Target: calmodulin from Entamoeba histolytica, possibly a single domain of it.

Target sequence: MTEEELRQVFDIFAFEGTDYITTVSLKRVMTTLGEKLTNEEINAMIKEADTDKDGKISFEEFKRVVTSE

Starting minibinder sequence: MSEKEKKKLKKIIKKAEKLIKKIEKLLKKVDEDDIILRERFENLKSDAEEFLKEIKENPDNVERAHKRSAALELKYKFLKRQLKRKIKERNQ

Computed backbone of the complex, before any changes:
């Protein structure tokens, strides 16, 4: 996956005009797309990616999750 | 639907088919006693199968289908990380 493709996917889930994915933005987007996620599942997703523990996912953290094997 | 949109949709379908196969492979690695993680992988597989059926039978807006595909792939990547962590814990 190219850097451009990674950016496009990240931007789907981030707050518009920010460079972060939060629990709020993730839940909003998933609900709009008809995906069923509990608050527990969303919190687990953020926790798995949030290496600096600020409660958000930066583009660099997102890139590490998506590109790790 | 335009030729460009038809090509995008075919890529989305192929990606969903590969995703289902990847989930099936990882399910074999989930501990039988880890009911929650197993259920999350099973639900993701079911969601991917339903998505695939919907876009083959009555194609959605290609932009929306792309976003739905991205959401499924993201859920997969996070569940895979959770599984890798649990496998590491079992081997300690």
């Amino acid at each position: 996956m190219t850097e451009e493709e990674l950016r496009q996917v990240f931007d789907i889930f981030a707050f518009e005009g920010t460079d972060y994915i939060t629990t709020v933005s993730l839940k909003r987007v998933m609900t709009t797309l008809g995906e069923k996620l509990t608050n527990e599942e969303i919190n687990a997703m953020i926790k798995e990616a949030d290496t600096d523990k600020d409660g958000k996912i930066s583009f660099e953290e997102f890139k590490r999750v998506v590109t790790s094997e | 639907m335009s030729e460009k949109e038809k090509k995008k949709l075919k890529k989305i379908i192929k990606k969903a088919e590969k995703l289902i196969k990847k989930i099936e492979k990882l399910l074999k690695k989930v501990d039988e006693d880890d009911i929650i993680l197993r259920e999350r992988f099973e639900n993701l597989k079911s969601d991917a199968e339903e998505f695939l059926k919907e876009i083959k039978e009555n194609p959605d807006n290609v932009e929306r289908a792309h976003k739905r595909s991205a959401a499924l792939e993201l859920k997969y990547k996070f569940l895979k990380r959770q599984l890798k962590r649990k496998i590491k814990e079992r081997n300690q």

All structures and binding effects described here were computed, and none was measured.

## Mutant 1: L72->W + K77->R

The first parent was the starting design, in which L72 grazed target E35, while K77 lay against target V66 and hydrogen-bonded to its backbone. The binder bearing L72->W + K77->R underperformed the parent in the prediction and was dropped.

W72 hydrogen-bonded to target E35, and R77 added contacts with target V65 and S68, but binder K84 stopped packing against target E69. These mostly favorable-looking changes did not explain the decline.

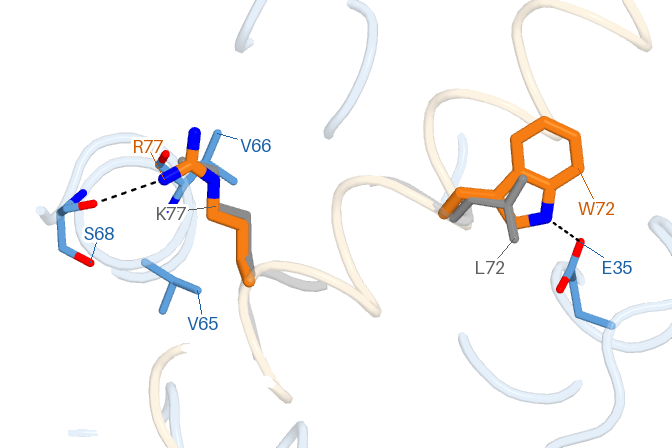
L72->W + K77->R, with old side chains in gray, new ones in orange, and target E35, V65, V66 and S68 in blue. Only one of the repeated predictions is pictured each time, with dashes for its possible hydrogen bonds; the discussion ignores those that don't recur across predictions.

## Mutant 2: H66->Y + K80->R

Binder H66 and K80 made only glancing contact with target I12 and E69, respectively. H66->Y + K80->R probably improved binding, according to the modelling, and this mutant became the parent.

Y66 settled against target I12, and R80 hydrogen-bonded to the backbone of target S68. Either the added nonpolar contact or the new hydrogen bond could have been responsible.

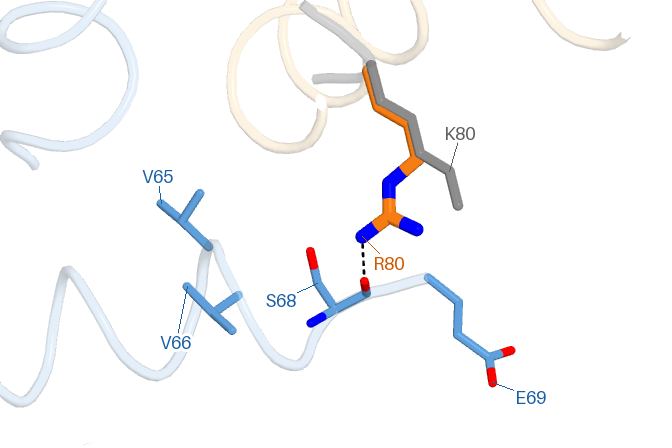
K80->R beside target V65, V66, S68 and E69.

## Mutant 3: Y66->F + A70->M

Binder Y66 rested on target I12, and binder A70 on target F13. The Y66->F + A70->M variant was expected to bind less tightly than the parent and was not kept.

F66 only brushed target I12, while M70 met target V9 instead of F13. Both side chains were more hydrophobic than those they replaced, but they seemed to fit this nonpolar patch less well.

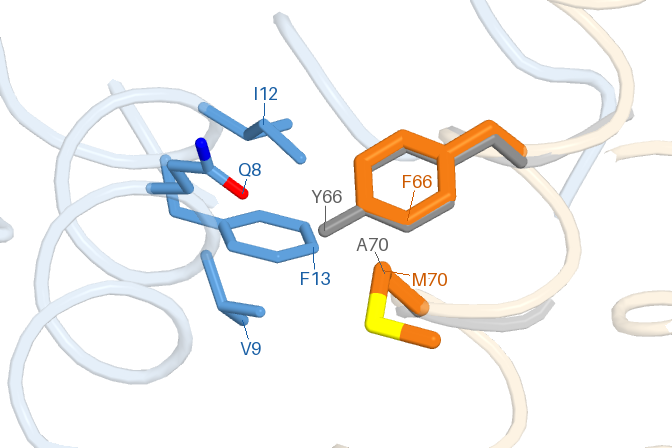
Y66->F + A70->M near target Q8, V9, I12 and F13.

## Mutant 4: R68->K + K75->R

Binder R68 leaned on target L33. Binder K75 lay across target M30 and L37 and formed a salt bridge with E35. Within the binder, the R68->K + K75->R change increased predicted affinity for the target, and both substitutions were carried forward.

K68 hydrogen-bonded to the backbone of target L33 and paired with target E35. R75 retained target E35 and L37 but not M30, and binder A70 left target F13. Having both positive charges engage the same glutamate plausibly outweighed the lost packing.

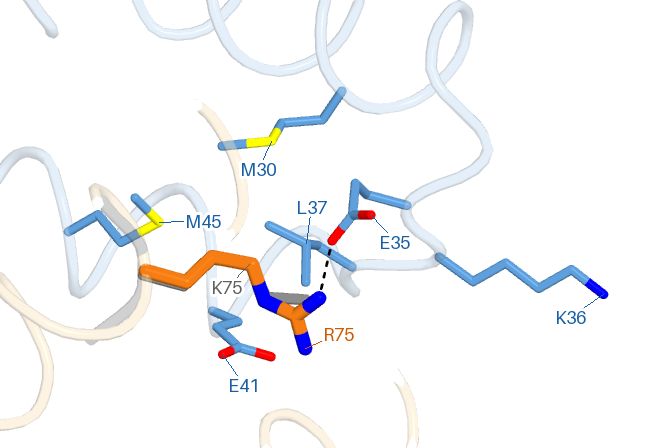
K75->R among target M30, E35, L37 and their neighbors.

## Mutant 5: R64->Y + A71->K

Binder R64 touched target L33 and hydrogen-bonded to the T32 backbone, while binder A71 sat against target F13, M30 and E35. Compared with the parent, R64->Y + A71->K was predicted to be far worse, and it was discarded.

Y64 kept only target L33. K71 reached target V29 and formed a salt bridge with E35, but binder K67 came away from target I12 and L33, and binder K68 lost its backbone hydrogen bond. A long, charged side chain in a largely nonpolar space that suited alanine may have displaced its neighbors.

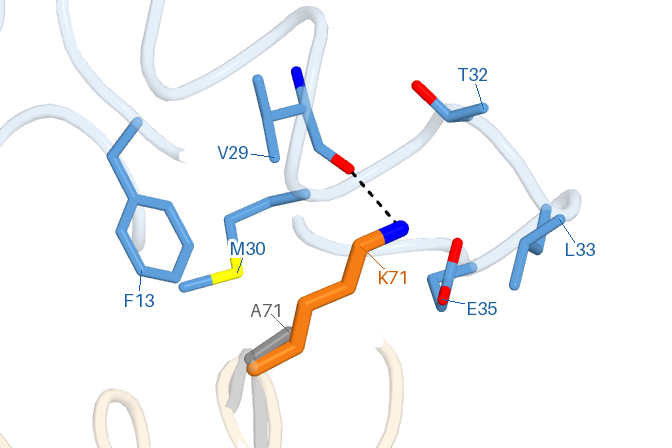
A71->K with target F13, V29, M30, L33 and E35.

## Mutant 6: R64->F + L72->Q

The parent's R64 still contacted target T32 and L33, and its L72 scarcely reached target E35. R64->F + L72->Q went down as a predicted improvement on the parent and replaced it.

F64 stayed on target L33 without the hydrogen bond to T32. Q72 both packed against and hydrogen-bonded to target E35. An amide likely suited that carboxylate better than leucine did, although neither substitution was tested alone.

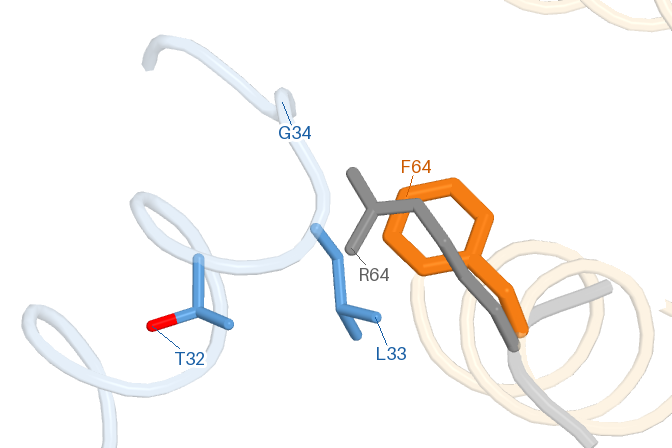
R64->F next to target T32, L33 and G34.

## Mutant 7: K68->S + L74->E

Binder K68 engaged target E35 and the L33 backbone, and binder L74 nestled among target F13, M45 and F62. The binder bearing K68->S + L74->E was predicted to underperform the parent by a wide margin and was rejected.

It could not be placed reliably on the target, so its contacts were unknown. Burying a carboxylate among nonpolar residues was probably costly, and serine could not have replaced the lysine's salt bridge.

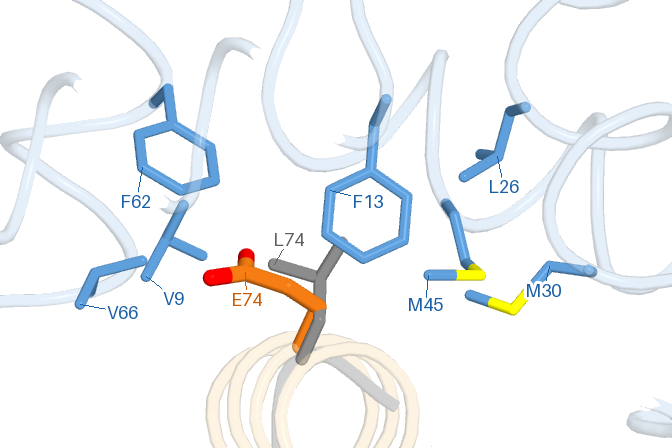
L74->E laid onto the parent's pose, with target F13, M45, F62 and nearby residues.

## Mutant 8: K67->R + K77->S

Binder K67 lay along target I12 and L33, and binder K77 held target V66 through packing and a backbone hydrogen bond. K67->R + K77->S probably made little difference to modelled binding, and the parent stayed.

R67 kept the same partners, while S77 touched target V65 and gave up V66. That hydrogen bond therefore looked dispensable, unless R67 compensated for its loss.

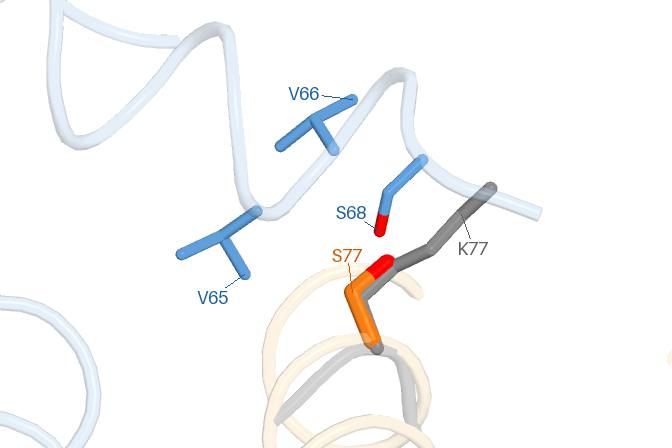
K77->S alongside target V65, V66 and S68.

## Mutant 9: K67->R + K68->N

In the parent, K67 contacted target I12 and L33, while K68 bonded to the target's L33 backbone and formed a salt bridge with E35. The K67->R + K68->N variant was expected to bind much less tightly than the parent and was set aside.

R67 again preserved its contacts. N68 kept the backbone hydrogen bond but lost target E35, and a new salt bridge from binder E50 to target K36 did not rescue the mutant. Since R67 had been tolerated in mutant 8, the missing charge at position 68 was the likelier cause.

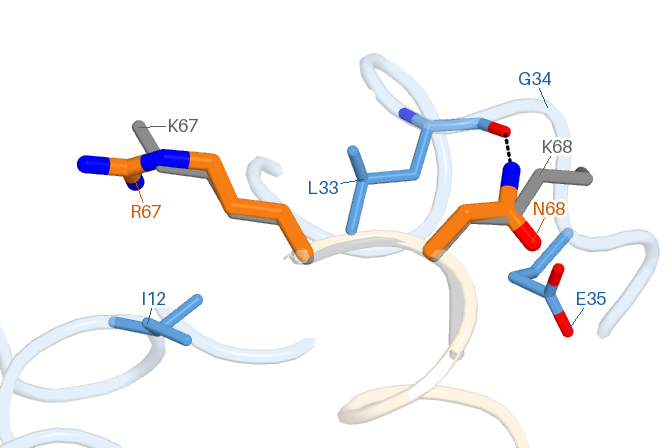
K67->R + K68->N facing target I12, L33, G34 and E35.

## Mutant 10: R40->Y + L79->Y

R40, on the binder's second helix, rested against target E41, which binder L79 only skimmed. The R40->Y + L79->Y change left the binder's predicted affinity about where it was and was not adopted.

Both tyrosines contacted target E41, with Y79 adding a hydrogen bond. Meanwhile, binder L74 lost its packing with target M45, and binder F78 with target E48. Gains at the edge may have been cancelled by losses in the center.

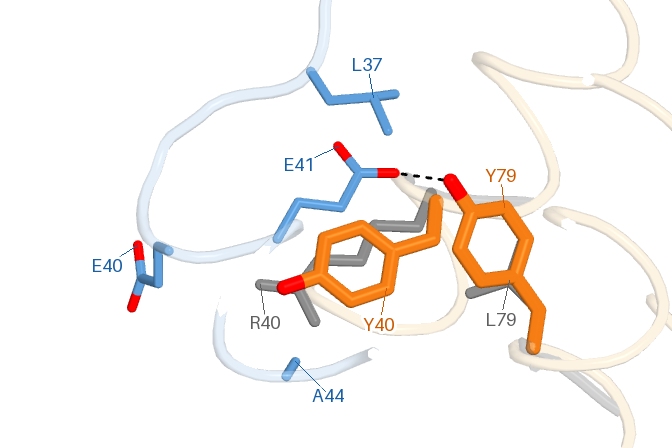
R40->Y + L79->Y around target L37, E40, E41 and A44.

## Mutant 11: F78->Q + K84->F

Binder F78 filled a pocket lined by target M45, E48, A49, I57 and V65. Binder K84 touched target E69 and hydrogen-bonded to its backbone. Against the parent, F78->Q + K84->F came out worse in the computation and was dropped.

Q78 retained only target M45, including a hydrogen bond to its backbone, and F84 found no lasting partner. Glutamine was probably a poor replacement for a ring in a mostly hydrophobic pocket, though losing the grip on target E69 may also have mattered.

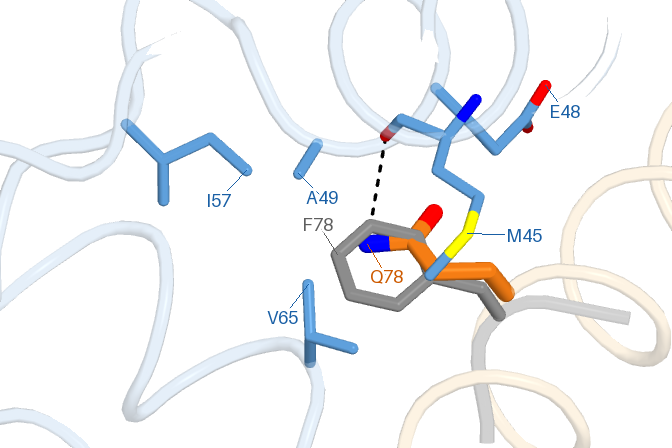
F78->Q amid target M45, E48, A49, I57 and V65.

## Mutant 12: R75->Y + R81->N

Binder R75 paired with target E35 and lay on L37. Binder R81 contacted target E48 and V65, with a hydrogen bond to the E48 backbone. R75->Y + R81->N registered as a large predicted regression from the parent, which was retained.

Y75 touched target L37 and M45 and hydrogen-bonded to E41, but the salt bridge to target E35 was gone. N81 merely rested against target E48. Removing both arginines likely weakened attraction to this acidic surface.

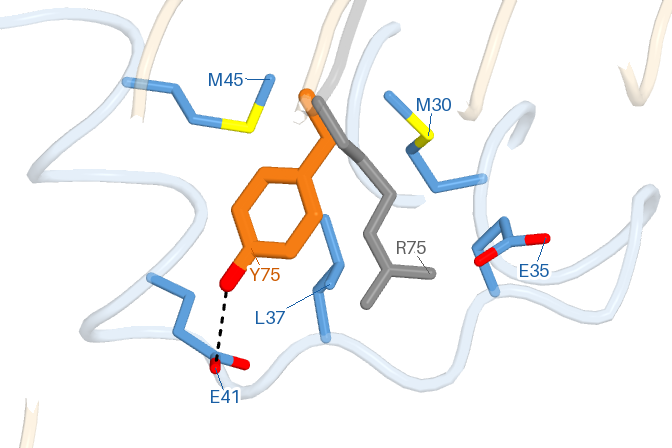
R75->Y with target M30, E35, L37, E41 and M45.

## Mutant 13: R75->N + K77->D

The parent's R75 engaged target E35 and L37, and its K77 engaged target V66. The binder bearing R75->N + K77->D underperformed the parent in the modelling and went no further.

N75 hardly reached target L37 and M45, and D77 made only faint contact with target V65 and V66. Binder K68, L74 and R80 also lost some packing. Shorter side chains and a shift toward negative charge both plausibly counted against this mutant.

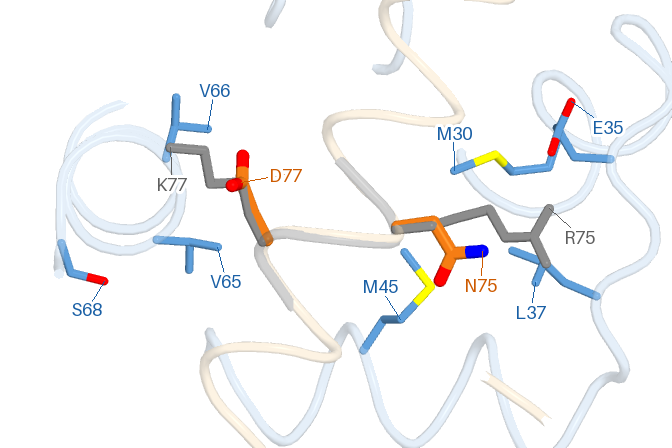
R75->N + K77->D near target E35, L37, M45, V65 and V66.

## Mutant 14: R40->Y + Q82->E

Binder R40 sat against target E41, and binder Q82 against target E48. R40->Y + Q82->E probably had no real effect on predicted binding, so the parent was unchanged.

Both new residues kept those partners, although E82 brought a negative charge close to target E48. Binder D47 and E50 picked up contacts with target K36, which may have offset the repulsion and some lost packing by binder K68 and F78.

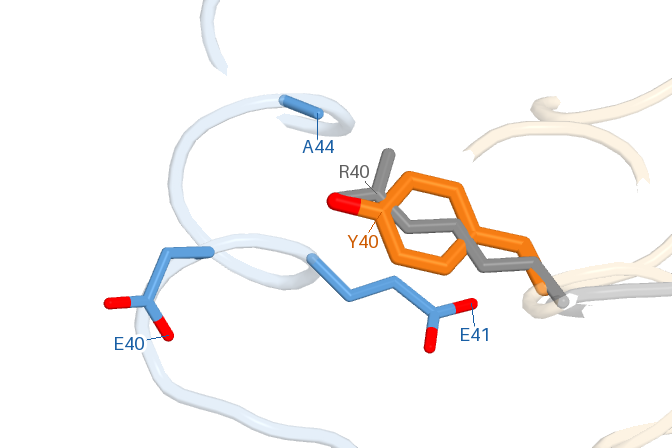
R40->Y beside target E40, E41 and A44.

## Mutant 15: L74->Y + R75->Y

Binder L74 occupied the hollow formed by target F13, M45 and F62, and binder R75 contacted target E35 and L37. The L74->Y + R75->Y variant was expected to bind far less tightly than the parent and was discarded.

Y74 additionally reached target L26, V65 and V66, and Y75 lay on target L37 and M45. However, target E35 lost its salt bridges to binder positions 68 and 75. Broader packing apparently could not replace those charge pairs, and burying the Y74 hydroxyl may have added a penalty.

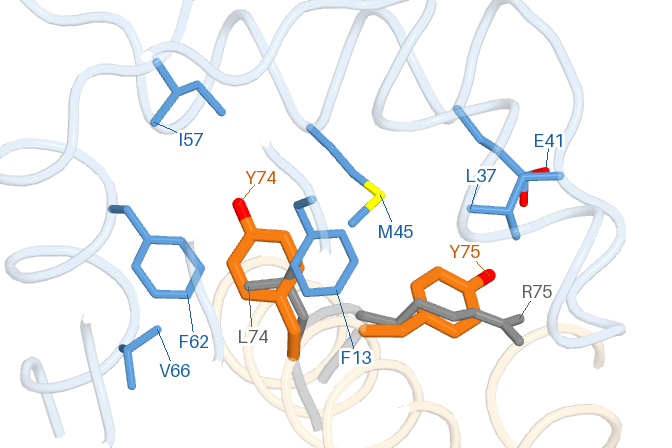
L74->Y + R75->Y among target F13, L37, M45, F62 and V66.

## Mutant 16: F64->L + L74->E

Binder F64 leaned on target L33, while binder L74 sat among target F13, M45 and F62. Within the binder, the F64->L + L74->E change sharply decreased computed affinity, and it was not kept.

No dependable bound arrangement emerged. Mutant 7 had shared both this result and L74->E, which pointed to a charge in the hydrophobic pocket as the likely problem.

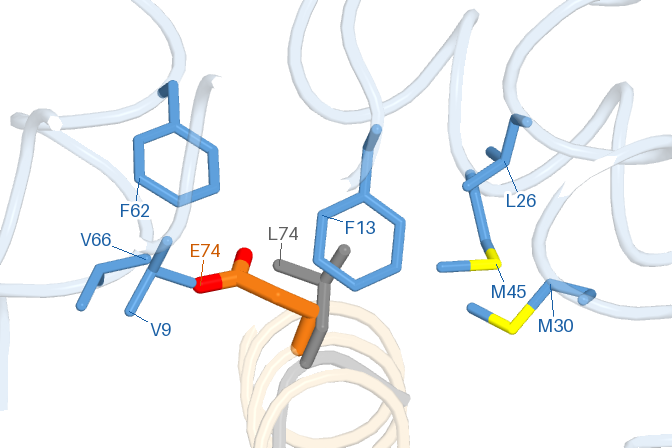
L74->E superimposed on the parent's pose, surrounded by target F13, L26, M30, M45 and F62.

## Mutant 17: K68->R + Q72->L

Binder K68 and Q72 both contacted target E35, through a salt bridge and a hydrogen bond respectively, and K68 also bonded to the target's L33 backbone. K68->R + Q72->L restored the starting residues at both positions. Relative to the parent, it was predicted to be worse and was rejected.

R68 held target L33 but did not pair with E35, and L72 touched target E35 without a hydrogen bond. Binder F78 also slipped off target E48. The loss of polar contacts around target E35 offered the simplest explanation.

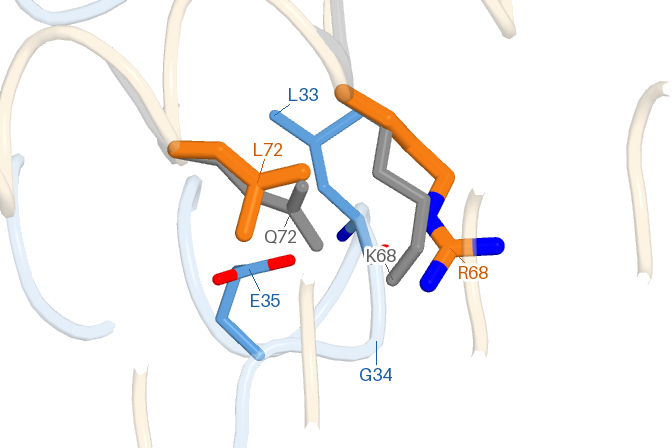
K68->R + Q72->L next to target L33, G34 and E35.

## Final design

The best design overall was mutant 6, which carried H66->Y + K80->R, R68->K + K75->R and R64->F + L72->Q. It was predicted to bind far better than the starting design, and its interface was modelled with confidence.

Final sequence: MSEKEKKKLKKIIKKAEKLIKKIEKLLKKVDEDDIILRERFENLKSDAEEFLKEIKENPDNVEFAYKKSAAQELRYKFLRRQLKRKIKERNQ

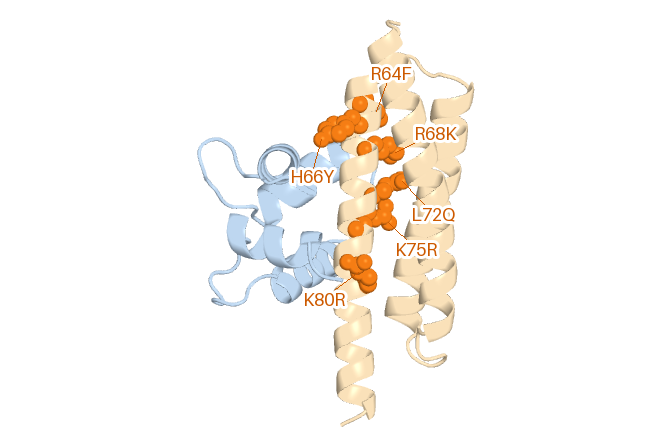
The final complex, with the target in pale blue, the binder in pale orange, and side chains that differ from the start as orange spheres.

## What the target wanted

The predictions favored a binder whose third helix laid nonpolar side chains into the target's hydrophobic surface. These were a small A71 against target F13 and M30, an aliphatic L74 among target F13, M45 and F62, and an aromatic F78 by target M45, I57 and V65. At one edge, binder F64 covered target L33. Because substitutions came in pairs, the preferences at individual positions remained inferences.

Beside that core, the predictions favored surrounding target E35 with binder K68 and R75 as positive charges and Q72 as a hydrogen-bond donor. Long, basic side chains at binder positions 80, 81, 84 and 85 met target E48, S68 and E69. Binder positions 40, 67, 79 and 82 appeared tolerant of the substitutions tried, and position 77 accepted serine.

The changes to avoid, on these predictions, were a charge at binder position 71 or 74, a polar replacement for binder F78, and any loss of positive charge at binder position 68 or 75. Extra packing elsewhere did not make up for abandoning target E35.